Side-chain replacements in a nanobody against a HalOD1 domain protein

The target was a HalOD1 output domain-containing protein from Haloarculaceae, possibly a single domain of it. Its sequence was: MEHPKTLATSAEFVESVSPLEFDTESESFRATYHSGHDSTSLAVIAVVATALDREPQNLTPLQSVIEVDALDILMGSSTGPSNCDRISFAYHGFELTVTNEGVIKATSSRE

The starting nanobody (VHH) was: DVQLVESGGGLVQPGGSLRLSCAASESTISGYIMAWYRQGPGEQRELVAVILATGKSFYADSVKGRFTISRDNAKNMVYLLMSNLRPEDTAVYYCNRLWGGPWGQGTQVTVSS

Folding the sequences together gives this model.
Amino acid sequence: MEHPKTLATSAEFVESVSPLEFDTESESFRATYHSGHDSTSLAVIAVVATALDREPQNLTPLQSVIEVDALDILMGSSTGPSNCDRISFAYHGFELTVTNEGVIKATSSRE
Amino acid sequence: DVQLVESGGGLVQPGGSLRLSCAASESTISGYIMAWYRQGPGEQRELVAVILATGKSFYADSVKGRFTISRDNAKNMVYLLMSNLRPEDTAVYYCNRLWGGPWGQGTQVTVSS
């Protein structure tokens, strides 16, 4: 058994998600991903799981707070609605903002 | 809610070092993002350093390379090692969960030339 550091039984991993960065002035986390290639909903889950040091399966299901299929379509398609440059929602105590340019920002939830 | 008590402040000459401690009680810090803040005379409180539950850390540009945040989850402690201190670092230092609740009394650090 050489180098068997497997993280999950499912090998699905969002490879384009950048290392998580934090801006101390705005008190926000930031990451990027390839929005035209990778699932937005999985990228959001990866960012939140990393920030909280939790396995993705131990998070509250994202579909309980937002329509994940709609999120993926709106953020992952260049033909999406002309007014959907970004989507914001609360998840796990974060206020998440996802842009059509593949940026995920996380700040304190207002609620 | 977690109760946080800061200690380790004092008077130090420029270029000196101090180690601040943050003792948590009533709740564990395990699984939480922890932070140090500071408030200088006449200034607003500002974030200085953040440490994730995994131990990965982030710093304000003004302290990067000079300060080190660390945690000991088993002892329920957070630390801030401050090196090469400057007069501008003079402030009351506070520990909290990132975006956390009530502030403690903090610990005074004074860097006097």
């Amino acid at each position: 058994m050489e180098h068997p550091k497997t993280l999950a039984t499912s090998a699905e991993f969002v490879e384009s998600v950048s290392p998580l960065e934090f801006d101390t002035e705005s008190e926000s986390f930031r990451a990027t991903y390839h929005s035209g290639h990778d699932s937005t909903s999985l990228a959001v889950i990866a960012v939140v799981a990393t920030a909280l040091d939790r396995e993705p399966q131990n998070l509250t299901p994202l579909q309980s707070v937002i329509e994940v299929d709609a999120l993926d379509i709106l953020m992952g398609s260049s033909t999406g609605p002309s007014n959907c440059d970004r989507i914001s929602f609360a998840y796990h105590g974060f206020e998440l903002t996802v842009t059509n340019e593949g940026v995920i920002k996380a700040t304190s939830s207002r609620e | 809610d977690v109760q946080l008590v800061e200690s380790g402040g004092g008077l130090v000459q420029p270029g000196g070092s101090l180690r601040l401690s943050c003792a948590a009680s009533e709740s564990t810090i395990s699984g939480y993002i922890m932070a140090w803040y500071r408030q200088g005379p006449g200034e607003q409180r500002e974030l200085v350093a953040v440490i994730l539950a995994t131990g990965k850390s982030f710093y304000a540009d003004s302290v990067k390379g000079r300060f080190t945040i660390s945690r000991d989850n088993a002892k329920n402690m957070v630390y801030l090692l401050m090196s090469n201190l400057r007069p501008e670092d003079t402030a009351v230092y506070y520990c909290n969960r990132l975006w956390g609740g009530p502030w403690g009394q903090g610990t005074q650090v004074t860097v006097s030339s």

The site on the target comprised strand residues E21, F22, E27, F29, F94 and A106 to S108, helix residues T50 to L52, and loop residues L20, T24 and D53. Numbering is sequential along each chain and follows no antibody scheme. All structures and changes in binding were computed, not measured.

Initially, the binder's I33 in CDR1, framework L47, V50 and L52 in CDR2, and L98 in CDR3 gathered around target F22 and F29. Binder F58 lay along target L20 to F22, binder A53 and T54 met target D53, and binder W99 reached from target E27 across to S108.

Binding was predicted to worsen with L52->F + Y59->F, both in CDR2. Binder L52 had rested against target F29, while Y59 only grazed target T24. The mutant could not be placed reliably on the target, so neither replacement could be singled out.

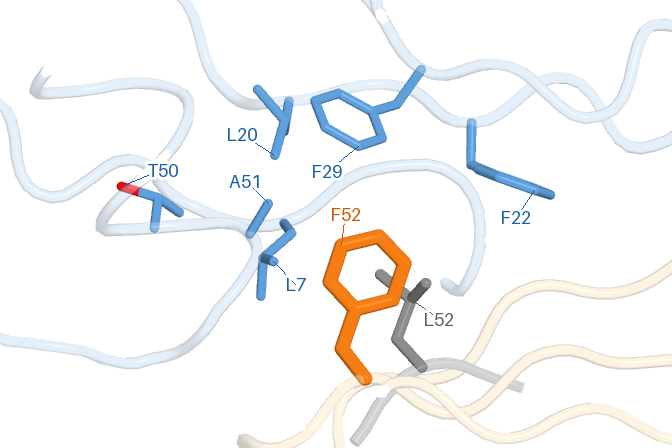
Binder L52->F near target L20, F22, F29 and A51, with the old side chain gray, the new one orange and target residues blue. The close-ups each come from a single predicted structure, whose polar contacts are dashed; the text goes by what most predictions agree on, which may be fewer bonds.

Given F58->Q, the nanobody was expected to bind far worse than the starting design, still the current lead. The phenyl ring had covered target L20, E21 and F22, and with glutamine no dependable pose emerged. A flexible polar amide was probably a poor substitute for that flat, nonpolar surface.

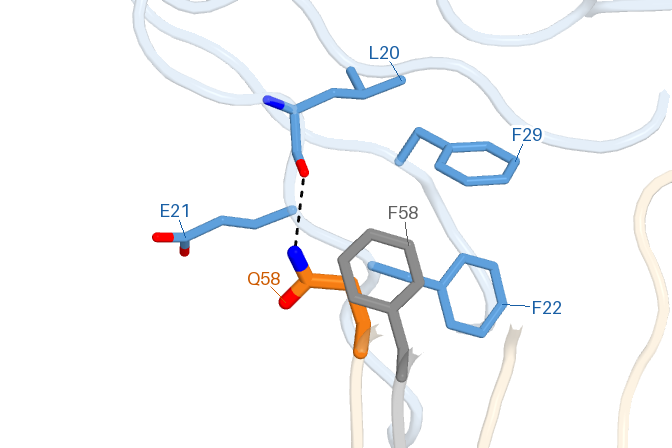
Binder F58->Q beside target L20, E21, F22 and F29.

With W99->H in CDR3, the target was engaged less well in the model than by the current lead. Tryptophan had hydrogen-bonded to both the backbone and side chain of target E27 and touched F29, F94, T107 and S108. Histidine met only target G93 and F94, suggesting that its smaller ring could not span the patch.

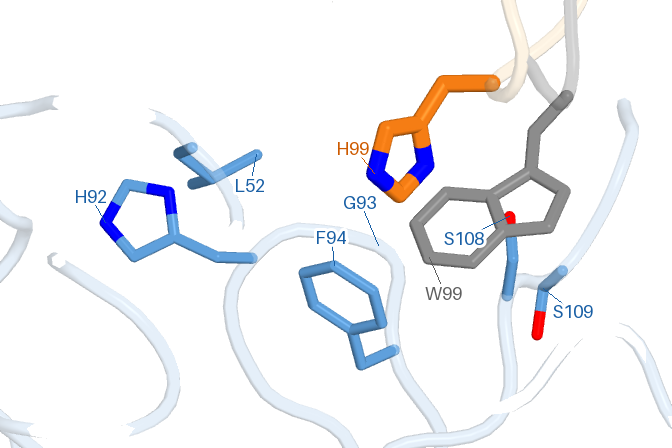
Binder W99->H near target G93, F94 and S108, with the old binder laid onto the new pose.

Carrying T54->A in CDR2, the modelled complex appeared more stable, and this mutant became the current lead. Both threonine and alanine sat against target D53, so the contacts did not explain the gain. Removing a branched side chain may have eased the fit of the loop.

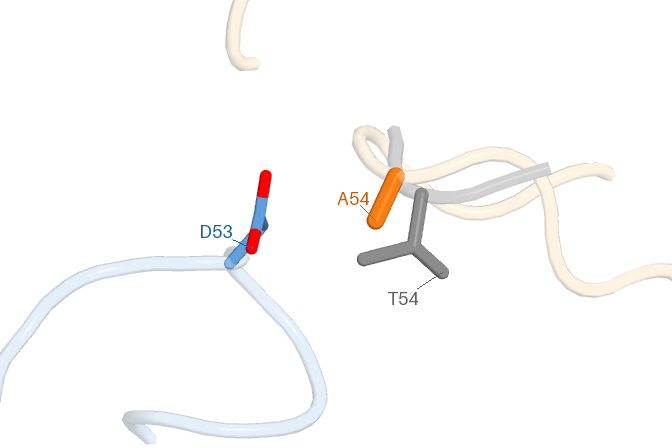
Binder T54->A next to target D53.

Where F58->Y was made, predicted affinity was preserved, and the current lead was kept. Tyrosine stayed against target E21 and F22 and formed a hydrogen bond to the backbone of target L20. Binder K56 lost its own bond to that backbone, so the exchange may have evened out.

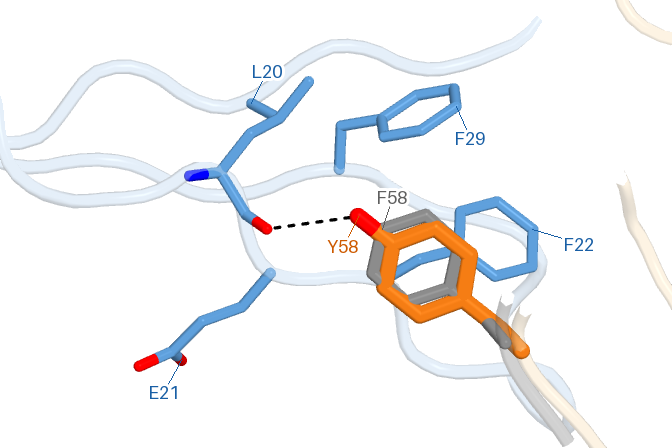
Binder F58->Y with target L20, E21, F22 and F29.

Computed binding worsened sharply with L52->F + A54->N. The phenylalanine reached target L20, F22 and A51 as well as F29, and the asparagine remained against target D53. However, binder I33 and L98 both lost target F29, and binder K56 lost its hydrogen bond. The larger ring may have crowded out its neighbours, although its effect could not be separated from the asparagine's.

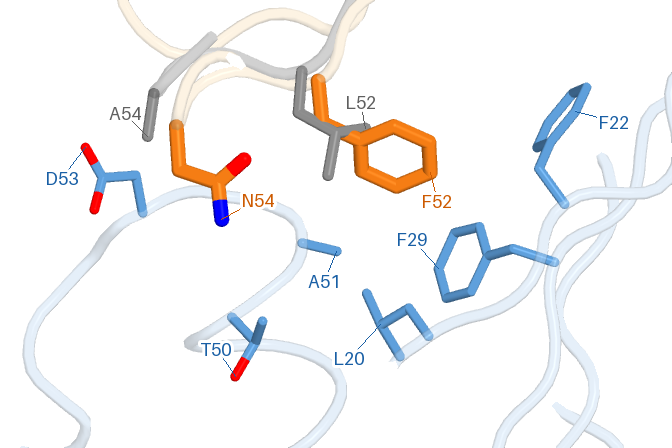
Binder L52->F + A54->N among target L20, F22, F29, A51 and D53.

Given K56->Y in CDR2, the nanobody was predicted to bind worse than the current lead. Lysine had donated a hydrogen bond to the backbone of target L20, whereas tyrosine found no lasting contact. The stiffer side chain presumably could not follow the same path.

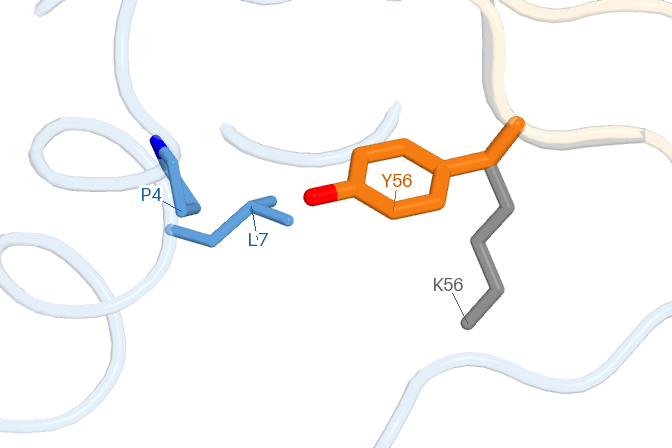
Binder K56->Y with target P4 and L7, the old binder superimposed on the new pose.

With A53->P in CDR2, the target was engaged better in the model, and the replacement joined T54->A in the current lead. Alanine had by then only brushed target A51, L52 and D53, while proline settled against target L52 in the helix. Its ring offered nonpolar surface and may also have stiffened the loop in a useful shape.

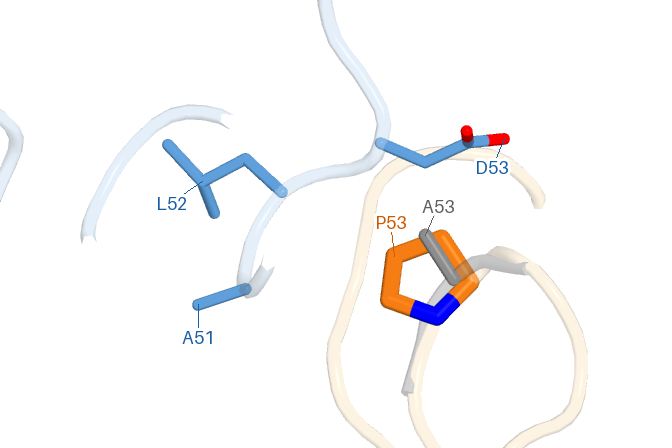
Binder A53->P beside target A51, L52 and D53.

Carrying W99->N, the computed complex appeared less stable than that of the current lead. Asparagine kept only target S108 among tryptophan's partners and made no hydrogen bond to target E27. Binder L98 also picked up target S108, apparently too little to make up for the missing indole ring.

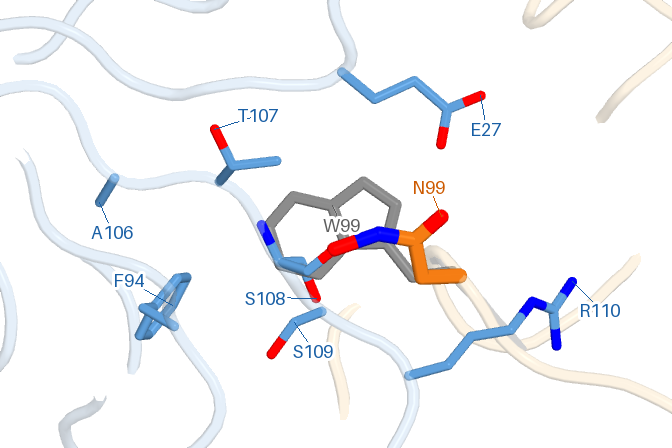
Binder W99->N near target E27, F94, T107 and S108.

Where W99->R was made, predicted affinity fell steeply. Arginine formed a salt bridge with target E27 and a hydrogen bond to the backbone of target S108, and binder Y37 also bonded to target E27. Yet position 99 no longer touched target F29, F94 or T107. Together with histidine and asparagine, this suggested that polar bonds could not replace broad aromatic coverage.

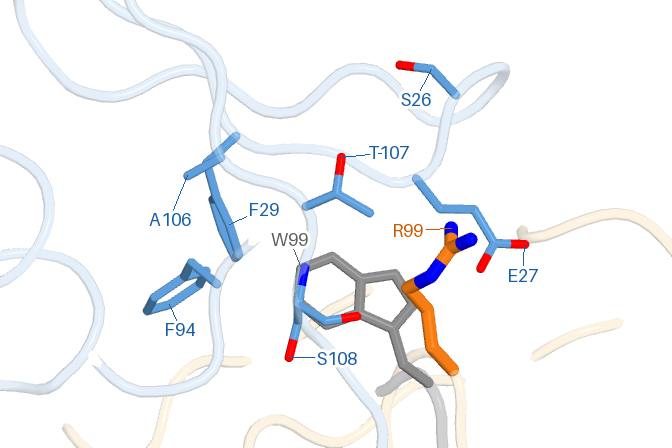
Binder W99->R with target E27, F29, F94 and S108.

Binding was predicted to worsen greatly with L98->E in CDR3. Leucine had nestled against target F22 and F29, while glutamate held no consistent contact, probably because burying a charge against those rings is costly. Binder W99 also lost its bond to the backbone of target E27, and binder K56 and F58 let go of target L20.

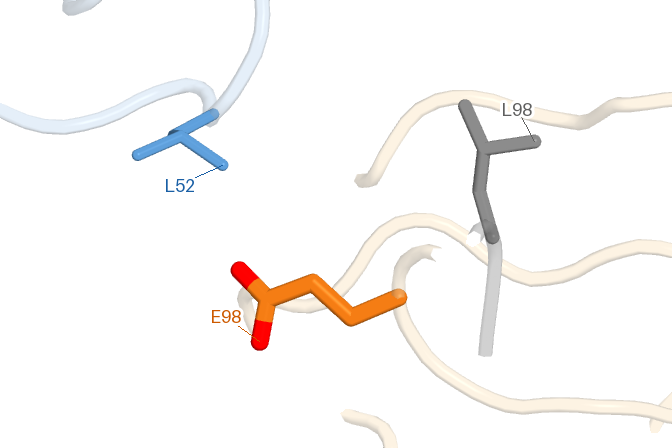
Binder L98->E and target L52, with the old binder overlaid on the new pose.

Given A54->S + F58->Y, the nanobody was expected to bind better, and both replacements entered the current lead. Serine stayed against target D53. Tyrosine hydrogen-bonded to the backbone of target L20 and lay against E21, F22 and F29, while binder K56 again lost its bond. F58->Y alone had been neutral, but that was before proline arrived at binder position 53, so the gain could not be assigned to serine alone.

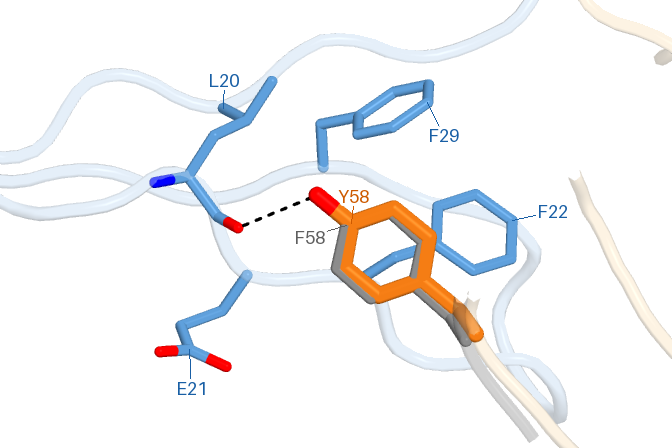
Binder F58->Y alongside target L20, E21, F22 and F29.

With Y58->W in place, modelled engagement was poorer than with the current lead. Tryptophan retained target E21, F22 and F29 but hydrogen-bonded to target E21 instead of the L20 backbone. Phenylalanine had managed without either bond, so the bulk of the indole, or the loss of all contact with target L20, may have mattered more.

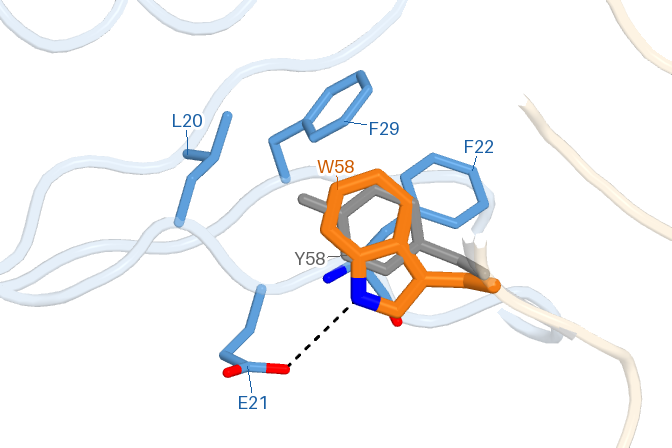
Binder Y58->W beside target L20, E21, F22 and F29.

Carrying P53->G, the predicted complex appeared far less stable. Glycine gave up the contact with target L52 and merely skimmed target D53, although binder I33 gained target A51. Less nonpolar surface and a looser loop were both plausible causes, consistent with proline's advantage over alanine.

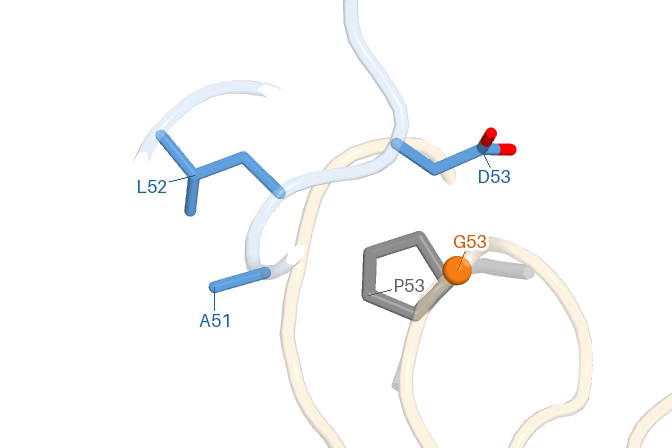
Binder P53->G near target A51, L52 and D53.

Where L98->E was made again, now on the lead bearing S54 and Y58, computed affinity dropped sharply. Leucine had still been in contact with target F22 and F29, and the mutant yielded no trustworthy pose. This again suggested that the aromatic patch tolerated a carboxylate poorly.

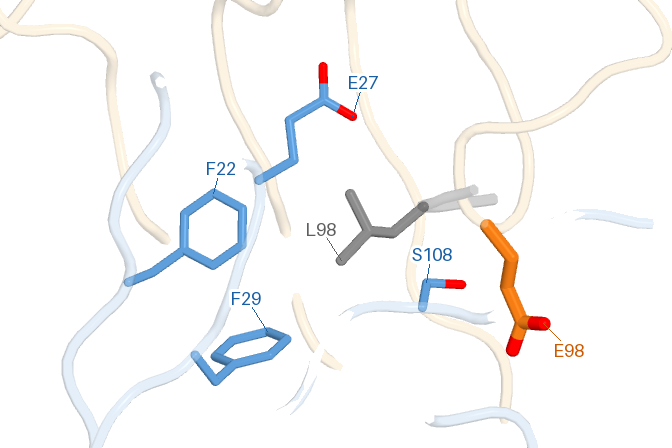
Binder L98->E with target F22, E27, F29 and S108.

Predicted binding held with V50->I in CDR2, and the current lead kept its valine. The longer side chain touched target F29 in addition to F22, but binder Y58 lost target F29 and binder I33 lost target F94. The extra carbon seemed only to redistribute contacts in an already well-filled region.

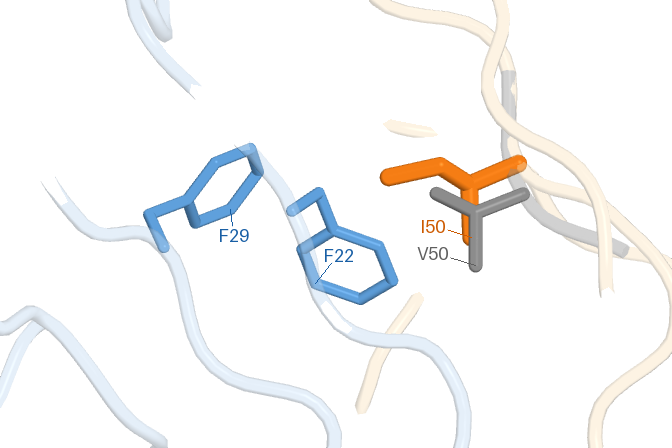
Binder V50->I next to target F22 and F29.

The best design overall carried A53->P + T54->S + F58->Y and was predicted to bind far better than the starting nanobody, with a confidently modelled interface. Its sequence was: DVQLVESGGGLVQPGGSLRLSCAASESTISGYIMAWYRQGPGEQRELVAVILPSGKSYYADSVKGRFTISRDNAKNMVYLLMSNLRPEDTAVYYCNRLWGGPWGQGTQVTVSS

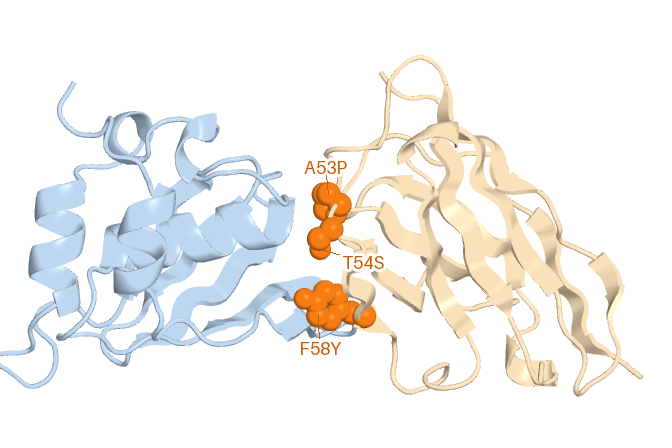
The whole final complex, with the target pale blue, the binder pale orange and the side chains that differ from the start as orange spheres.

Overall, the predictions favored a binder that covered target F22 and F29 with aliphatic side chains: I33, L47, valine or isoleucine at 50, L52 and L98. On one side they favored binder W99, which combined broad ring contact with hydrogen bonds to target E27. On the other they favored tyrosine or phenylalanine at binder position 58, along target L20 to F22. Near the target helix they preferred proline at binder position 53, followed by a small serine or alanine. They disfavored a negative charge at binder position 98, histidine, asparagine or arginine at 99, glutamine or tryptophan at 58, tyrosine at 56 and glycine at 53. Phenylalanine at binder position 52 also fared poorly, although it was only tried alongside other replacements.